# Substitutions in an antibody Fv against a Bacteroidota DUF493 domain-containing protein

The target was a DUF493 domain-containing protein from Bacteroidota: MEPSQFRDLLNENNAWPSVYMFKFICPSDASTIAEVKGLFQGEISDLVMRDSSNGNYVSITIKTRVHDAGEVITYYEKASHIKGLMAL

The starting Fv, with its heavy chain (HC) and light chain (LC) each numbered sequentially: VH: QVQLVQSGAEVKKPGASVKVSCKASGYTFFLGPIHWVRQAPGQGLEWMGWISPYNGYTNYTQMFQGRVTMTRDTSISTAYMEVSRLRSDDTAVYYCARQSEGLDRFLVLAVWGKGTTVTVSS VL: QSALTQPPSASGSPGQSVTISCTGTSSDVGLYDDVSWYQQHPGKAPKLMIYEVSIRPSGVPDRFSGSKSGNTASLTVSGLQAEDEADYYCSSDAGDMTMVFGGGTKLTVL

Backbone model:
Amino acid sequence: MEPSQFRDLLNENNAWPSVYMFKFICPSDASTIAEVKGLFQGEISDLVMRDSSNGNYVSITIKTRVHDAGEVITYYEKASHIKGLMAL
Amino acid sequence: QVQLVQSGAEVKKPGASVKVSCKASGYTFFLGPIHWVRQAPGQGLEWMGWISPYNGYTNYTQMFQGRVTMTRDTSISTAYMEVSRLRSDDTAVYYCARQSEGLDRFLVLAVWGKGTTVTVSS
Amino acid sequence: QSALTQPPSASGSPGQSVTISCTGTSSDVGLYDDVSWYQQHPGKAPKLMIYEVSIRPSGVPDRFSGSKSGNTASLTVSGLQAEDEADYYCSSDAGDMTMVFGGGTKLTVL
């Protein structure tokens, strides 16, 4: 992920500060789900979870207030270290 | 509007490789996998796999394990699909496709490229 | 890997309704609402018509509808028009973050 390219796209499509919606797919195990939620430590304004069709994966939608594109990129960068996580 | 623009037609000999590109325009190239689907002449749609531009993770159907490599270049918003050791039965139209923005159903292919025709002949 | 079975062809006259079936197993069709339908005109890319069994994306006419019963999903095209003549494919989640298409149904408008 090229940070400057993504930052430009974020700035073109958003006004800051705003509520940004993150969507992830990860393995449906409690420790991984907790790790994802933990990245947002009390900043979550909305959270929706949905199981995959066979139950092995979970979709996690998190809305949180962010102050700029850099904060969005930082969340994605931190999330990239979680095993089996895909961002949508 | 998100658009997927694919590279042009290719003619290859058996044993060669082909690499098809899929350039995304619009907001969120980095988010959500890009799928590859092929269609041999007169045949149905065949799902090949996906690549996540976010982290480079791939998932291939078992039939294509070992011959397909999917990659991406995030600096130019482009995904690639390469088939090696081509056979005549790899002749097909190859599509890239993805989910619509904001949908958490990544296996729902709302956006499609126009397809790249690959012809494998001796 | 599960296979989705569609009739190879279907037909109807203008103004009629036609239903195309997509039969799978409990794991791909029956238990979960993960069936999508695609329309493909000759020489064109597929177009998403229905997802999650019955949801129409924006821009798809309401004469296209989807449903399921047991392990069979159905696409119904009412008020059939000439431009509806196309191939139709169902798809489903095939497990392990993979998907599968049905074999396709050629719809002819008589």

All structures and binding outcomes described here were computed, and none was measured in an experiment.

## The heavy-chain loops and the target's two ends

The first variant was HC Tyr27Leu/Gly32Phe/Phe106Val. In CDR-H1, Tyr27 had rested against target Leu9 and Asn13, and Gly32 had formed a backbone-to-backbone hydrogen bond with target Ala87. Phe106, in CDR-H3, had covered target Ile25, Met86 and Leu88. The combination was predicted to weaken binding greatly, and the starting design was kept. No reliable complex emerged. Crowding at the backbone pairing and poorer coverage of a hydrophobic patch were both plausible causes.

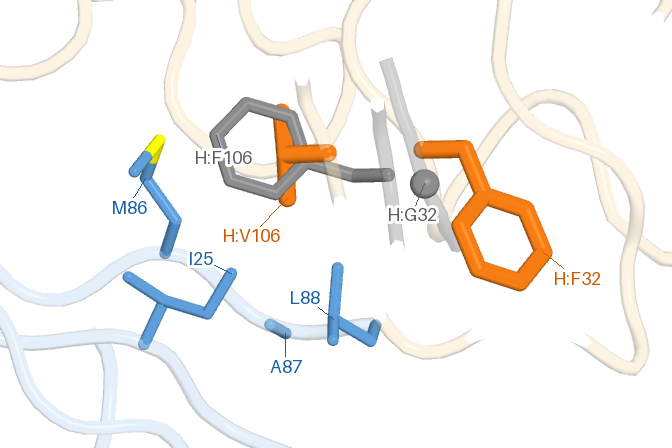
HC Phe106Val and Gly32Phe are shown near target Ile25, Met86, Ala87 and Leu88, with old side chains gray, new ones orange and target residues blue. The close-ups each come from a single predicted structure, whose polar contacts are dashed; only those that persist from model to model count as bonds in the text.

HC Ser52Asn changed a CDR-H2 serine that had lain against target Met86. It was predicted to improve binding and was carried forward. Asn52 itself only grazed Met86, but contacts shifted elsewhere. HC Asp104 settled against target Ser59 and HC Arg105 hydrogen-bonded to the backbone of target Asp51, while HC Tyr54 lost its packing on target Tyr76 and Ala87 and its hydrogen bond to Ser80. The gain belonged to this single substitution, although these mixed changes did not explain it.

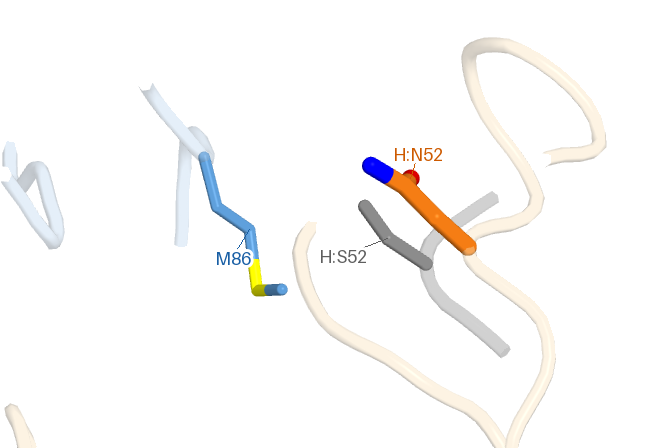
HC Ser52Asn is shown beside target Met86.

In HC Phe30Tyr/Asp104Gly, the phenylalanine had touched target Phe6. The CDR-H3 aspartate had made a salt bridge with target Arg50 and had both packed against and hydrogen-bonded to target Ser59. The pair was predicted to impair binding severely and was dropped. The model could not place this variant with confidence. Glycine can supply neither the charge nor the side-chain hydrogen bond, which suggested one cause, but the added hydroxyl at HC position 30 could also have contributed.

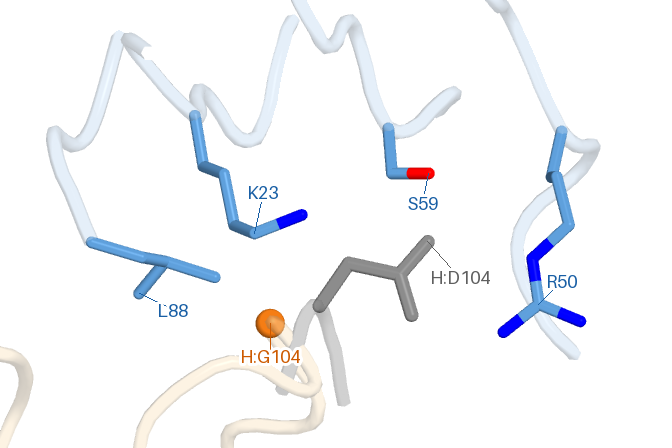
HC Asp104Gly is overlaid on the earlier design's pose, with target Lys23, Arg50, Ser59 and Leu88.

HC Tyr27Arg/Leu31Asp replaced the tyrosine beside target Leu9 and Asn13 and a leucine that had nestled against target Tyr76 and Leu88. Predicted binding weakened sharply, and neither substitution was kept. There was no dependable pose to inspect. Both changes put charges where uncharged side chains had packed, and the cost of stripping water from a charged group may have gone unrepaid on this largely nonpolar surface.

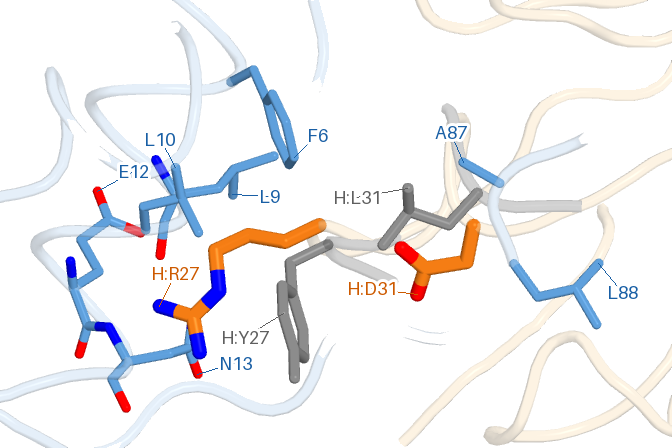
HC Leu31Asp and Tyr27Arg are overlaid on the earlier design's pose, near target Phe6, Leu9, Asn13, Ala87 and Leu88.

HC Leu103Ser altered a CDR-H3 leucine that had only brushed target Lys23 and Leu88. It was predicted to leave binding essentially unchanged, so the best design so far kept its leucine. Serine made the same glancing contacts. Elsewhere, the HC Gly32 hydrogen bond to target Ala87 disappeared, while the backbone of HC Thr74 bonded to target Gln5 and HC Arg105 packed against target Arg50. The leucine probably buried too little surface to be missed.

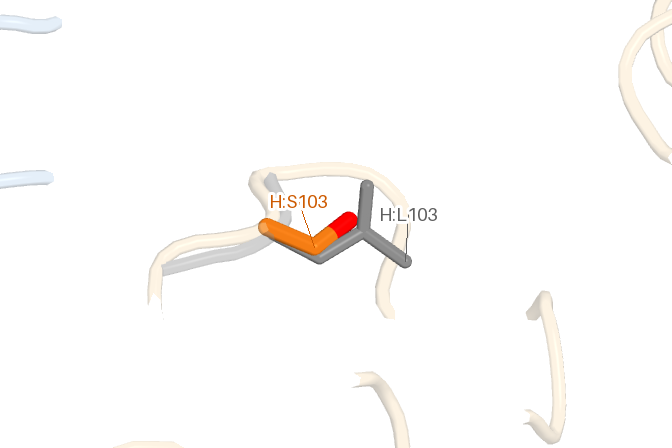
HC Leu103Ser is shown with no target residue near enough to be drawn.

HC Gly32Met/Pro33Ile changed two CDR-H1 neighbours, the glycine paired with the backbone of target Ala87 and the proline lying on target Met86. This variant was predicted to weaken binding greatly and was set aside. Its bound position was uncertain. Glycine permits backbone angles that other residues disfavor, and proline restricts them, so replacing both may have reshaped the loop.

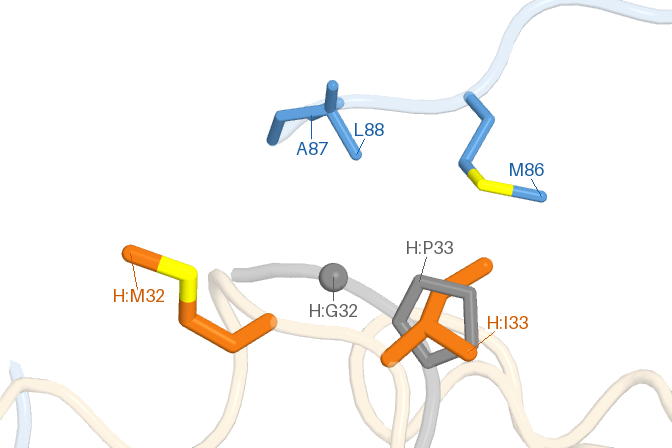
HC Pro33Ile and Gly32Met are overlaid on the earlier design's pose, beside target Met86, Ala87 and Leu88.

Next came HC Tyr27His/Leu103Ile. The tyrosine had packed against target Leu9 and Asn13, whereas the leucine had scarcely reached target Lys23 and Leu88. A large impairment of binding was predicted, and the variant was discarded. No trustworthy complex was obtained. The tolerance of serine at HC position 103 cast suspicion on the smaller, more polar ring at 27, although a β-branched isoleucine could have disturbed CDR-H3 in a way serine did not.

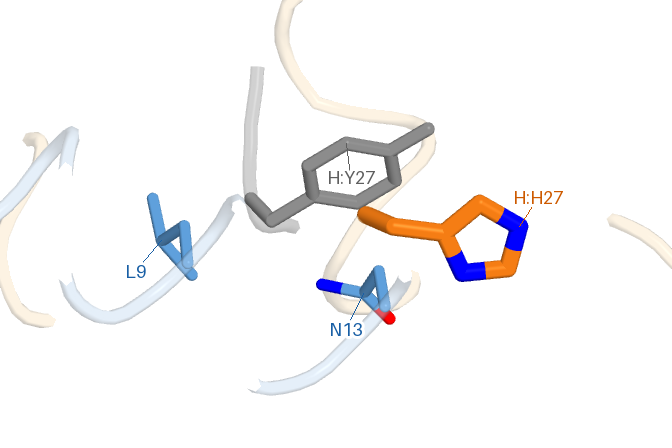
HC Tyr27His is shown with target Leu9 and Asn13.

HC Gly32Asp changed only the glycine whose backbone bonded to target Ala87. It was predicted to impair binding severely, so glycine stayed. Although the pose was unreliable, this variant isolated the position. The likely explanation was that the close backbone approach left little room for a side chain, especially a charged one, or that the loop needed glycine's conformational freedom.

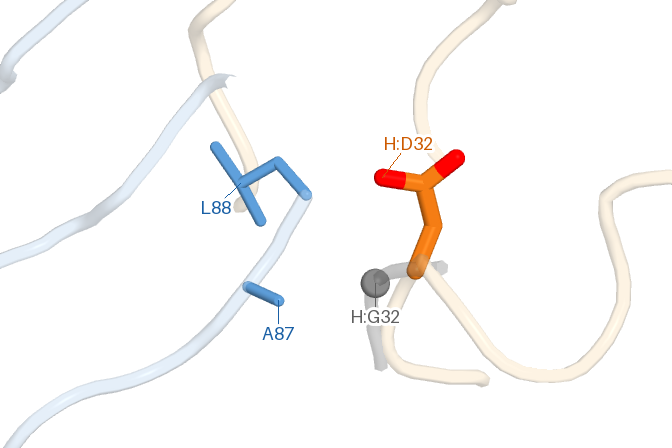
HC Gly32Asp is overlaid on the earlier design's pose, next to target Ala87 and Leu88.

HC Tyr27Val/Phe30Asn/Arg105His spanned two loops. Tyr27 had contacted target Leu9 and Asn13, and Phe30 target Phe6. Arg105 had bonded to the backbone of target Asp51 while sitting near the like charge of target Arg50. Together the substitutions were predicted to weaken binding greatly, and none was retained. The model settled on no convincing arrangement. Any relief of charge repulsion was perhaps outweighed by removing two aromatic rings and the arginine's hydrogen bond.

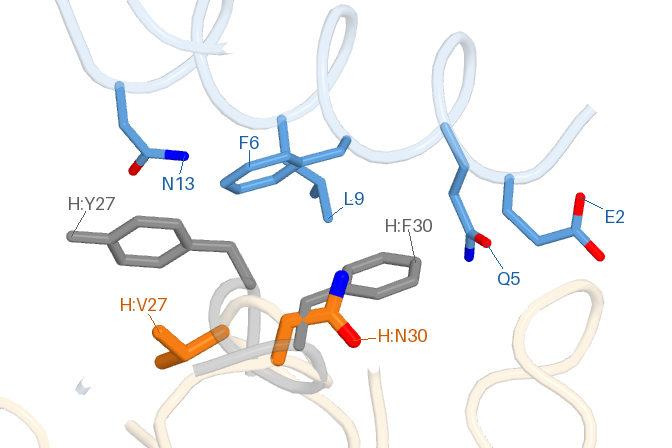
HC Tyr27Val and Phe30Asn are overlaid on the earlier design's pose, with target Glu2, Gln5, Phe6, Leu9 and Asn13.

## The helix around target Ser80 and the light-chain edge

HC Tyr54Leu was combined with LC Gly95Lys. The CDR-H2 tyrosine had leaned on target Ser80, and the CDR-L3 glycine had just reached target Asn54. The pair was predicted to strengthen binding, and both joined HC Asn52 in the best design so far. Leu54 still packed against Ser80, while Lys95 only skimmed target Asn56. HC Phe30 now reached target Tyr76, and HC Asn52 packed against target Met86 and bonded to the backbone of Leu85. The HC Arg105 bond to target Asp51 was lost, as was a salt bridge from LC Glu52 to target Arg50. The smaller leucine may have let its neighbours seat more closely, but neither substitution was tested alone.

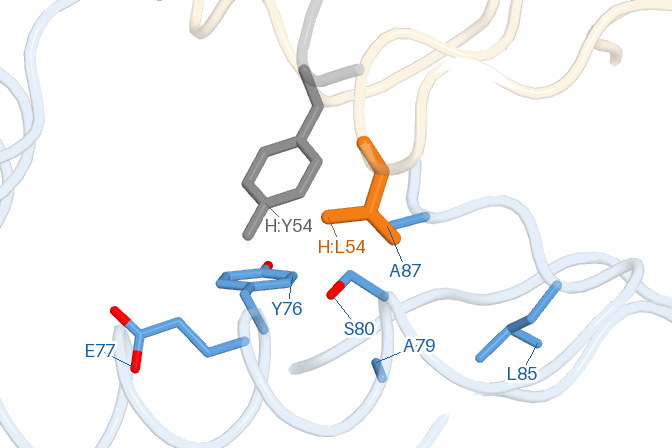
HC Tyr54Leu is shown among target Tyr76, Glu77, Ala79, Ser80, Leu85 and Ala87.

HC Phe30Ser came with LC Asp93Asn/Ala94Val. Phe30 had spanned target Phe6 and Tyr76, Asp93 had hydrogen-bonded to target Asn54, and Ala94 had grazed target Asn56. Binding was predicted to weaken greatly, and the variant was dropped. Ser30 made only a faint contact with target Ala87, and neither new LC residue touched the target consistently. HC Tyr57 gained packing on target Gly84, but HC Asp104 lost its bond to target Ser59 and HC Phe106 left target Tyr57. Loss of the ring and of the LC hydrogen bond could each have mattered.

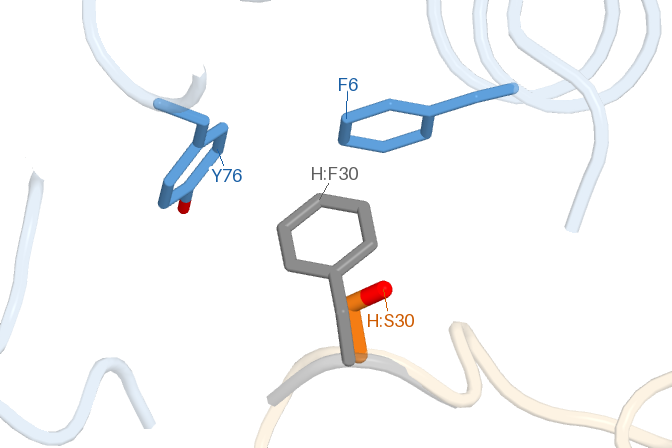
HC Phe30Ser is shown with target Phe6 and Tyr76.

HC Leu54Asn/Arg105Glu replaced the leucine on target Ser80 and an arginine that by now only brushed target Tyr57. It was predicted to impair binding severely and was not kept. HC Asn54 made marginal contacts with target Tyr76, Ser80 and Ala87, and HC Phe30 exchanged target Tyr76 for Met1. Glu105 found no stable partner, despite carrying the charge opposite to target Arg50. Looser packing against the helix was a possible cause, though it could not be separated from the charge reversal.

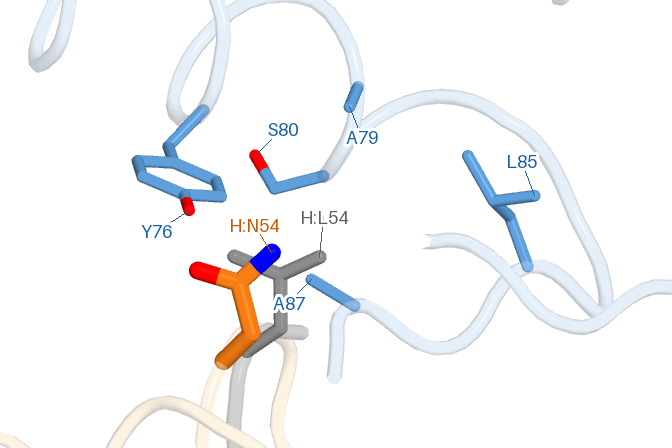
HC Leu54Asn is shown near target Tyr76, Ala79, Ser80, Leu85 and Ala87.

## CDR-H1 against target Phe6, Tyr76 and Ala87

HC Gly32Asp was tried on the updated design, where the glycine still paired with the backbone of target Ala87. It was again predicted to weaken binding greatly and was rejected. This time the modelled complex retained the backbone bond. It even gained contacts from HC Arg105 and LC Asp34 to target Tyr57, and a salt bridge from LC Glu52 to target Arg50. The contacts therefore did not explain the loss, which may have come from loop strain or from burying a carboxylate.

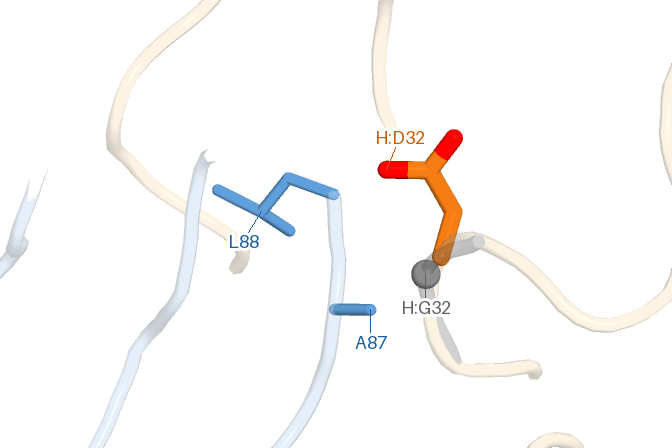
HC Gly32Asp is shown beside target Ala87 and Leu88.

HC Leu31Phe/Gly32Ala was paired with LC Asp33Leu. Leu31 had packed against target Tyr76, Ala87 and Leu88, Gly32 had bonded to target Ala87, and Asp33 in CDR-L1 had touched target Ser53. The set was predicted to impair binding heavily and was discarded. Those contacts all survived, Phe31 added target Phe6, and LC Glu52 bridged to target Arg50. However, HC Phe30 lost target Tyr76 and LC Tyr32 lost target Asn54. Extra bulk in CDR-H1 may have displaced Phe30, and the result fitted a preference for glycine at HC position 32 without singling out alanine.

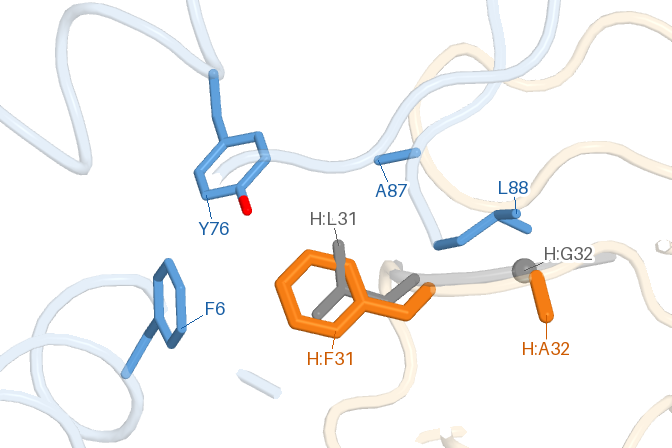
HC Leu31Phe and Gly32Ala are shown with target Phe6, Tyr76, Ala87 and Leu88.

In HC Thr28Val/Leu31Met/Leu103Ser, Thr28 had lain against target Phe6 and Leu31 against target Tyr76, Ala87 and Leu88, while Leu103 had skimmed target Leu88. The variant was predicted to improve binding, and all three substitutions were carried forward. Val28 stayed on Phe6, Met31 touched Phe6, Tyr76 and Leu88, and HC Phe30 took over the contact with Ala87. Ser103 remained peripheral. Because that serine had earlier been neutral alone, the gain probably came from CDR-H1, where valine replaced a hydroxyl with a methyl and flexible methionine could adapt to the nonpolar surface. Their separate shares were unknown.

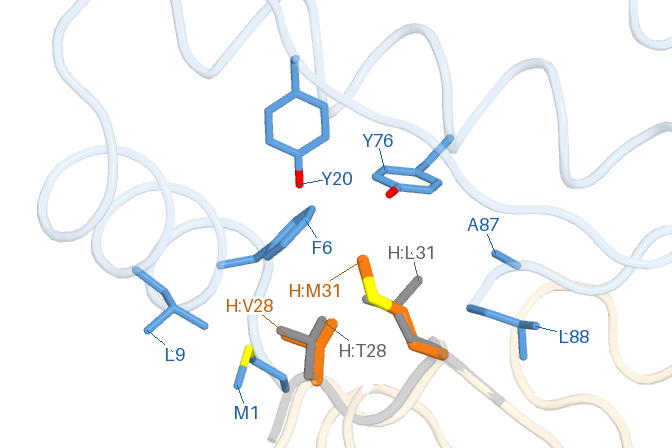
HC Leu31Met and Thr28Val are shown among target residues including Phe6, Leu9, Tyr76, Ala87 and Leu88.

HC Tyr27Val/Phe30Trp changed a tyrosine that now only grazed target Met1 and the phenylalanine set against target Phe6, Tyr76 and Ala87. Predicted binding weakened sharply, leaving the best design so far in place. Val27 also grazed Met1, but Trp30 kept only Phe6. The larger indole may have fitted poorly, although a role for Tyr27 in supporting the loop could not be excluded.

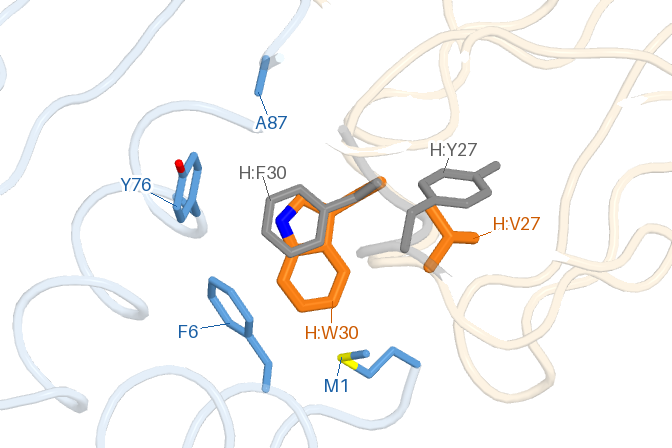
HC Phe30Trp and Tyr27Val are shown with target Met1, Phe6, Tyr76 and Ala87.

HC Phe30His, at that same site against target Phe6, Tyr76 and Ala87, came with LC Ala94Thr, whose alanine had lightly touched target Asn54 and Asn56. The pair was predicted to impair binding greatly and was dropped. His30 held only Phe6, while the backbone of Thr94 gained a hydrogen bond to target Asn54. A polar imidazole was probably a poor replacement for phenyl in this hydrophobic cluster, though its effect was not isolated.

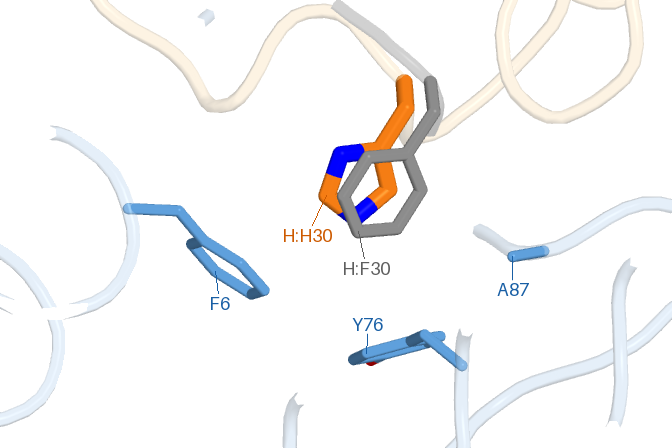
HC Phe30His is shown with target Phe6, Tyr76 and Ala87.

## The base of CDR-H3

HC Ala110Asp changed a residue with no lasting target contact. It was predicted to weaken binding greatly, and alanine was retained. The aspartate did not engage the target either, yet HC Phe30 lost target Ala87, HC Met31 lost target Phe6 and HC Phe106 lost target Ile25. HC Arg105 gained contacts with target Arg50 and Asp51. The effect appeared indirect, perhaps because a charge at the loop's base altered how the loops were presented.

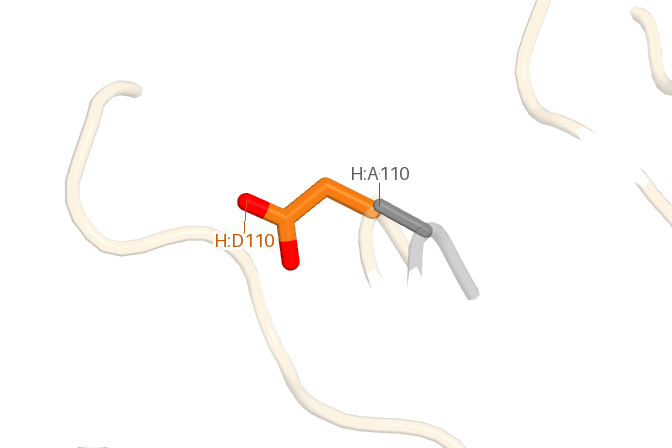
HC Ala110Asp is shown with no target residue within drawing range.

## The interface as a whole

The best design overall carried HC Thr28Val/Leu31Met/Ser52Asn/Tyr54Leu/Leu103Ser and LC Gly95Lys. Together these were predicted to strengthen binding greatly over the start, and the interface was modelled with confidence.

Its sequence: VH: QVQLVQSGAEVKKPGASVKVSCKASGYVFFMGPIHWVRQAPGQGLEWMGWINPLNGYTNYTQMFQGRVTMTRDTSISTAYMEVSRLRSDDTAVYYCARQSEGSDRFLVLAVWGKGTTVTVSS VL: QSALTQPPSASGSPGQSVTISCTGTSSDVGLYDDVSWYQQHPGKAPKLMIYEVSIRPSGVPDRFSGSKSGNTASLTVSGLQAEDEADYYCSSDAKDMTMVFGGGTKLTVL

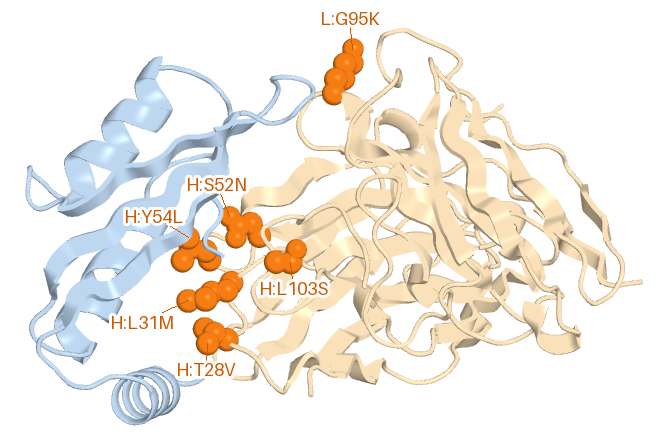
The whole final complex is shown with the target pale blue, the binder pale orange and the side chains that differ from the start as orange spheres.

The predictions favored a closely fitted hydrophobic CDR-H1 against target Phe6, Tyr76, Ala87 and Leu88, with valine at HC position 28, phenylalanine at 30 and flexible methionine at 31. The clearest preference was for HC Gly32, paired with the backbone of target Ala87. Around target Met86, the favored design placed HC Pro33, Trp50, Asn52 and Phe106, with HC Asn52 and Asn55 bonding to the backbone of target Leu85 and aliphatic HC Leu54 resting on target Ala79 and Ser80. On the target's strands, acidic HC Asp104 met Arg50, aromatic HC Phe106 covered Ile25 and Tyr57, and LC Met97 lay against Pro27 and Tyr57. HC position 103 tolerated a small polar residue.

The predictions argued most directly against aspartate at HC positions 32 and 110. On the weaker evidence of combined substitutions, they also disfavored other side chains at HC 32, polar or larger replacements for HC Phe30, a charge at HC 31, and removal of HC Tyr27, Asp104 or Phe106. New polar contacts at the rim did not rescue variants in which the hydrophobic packing of CDR-H1 had loosened.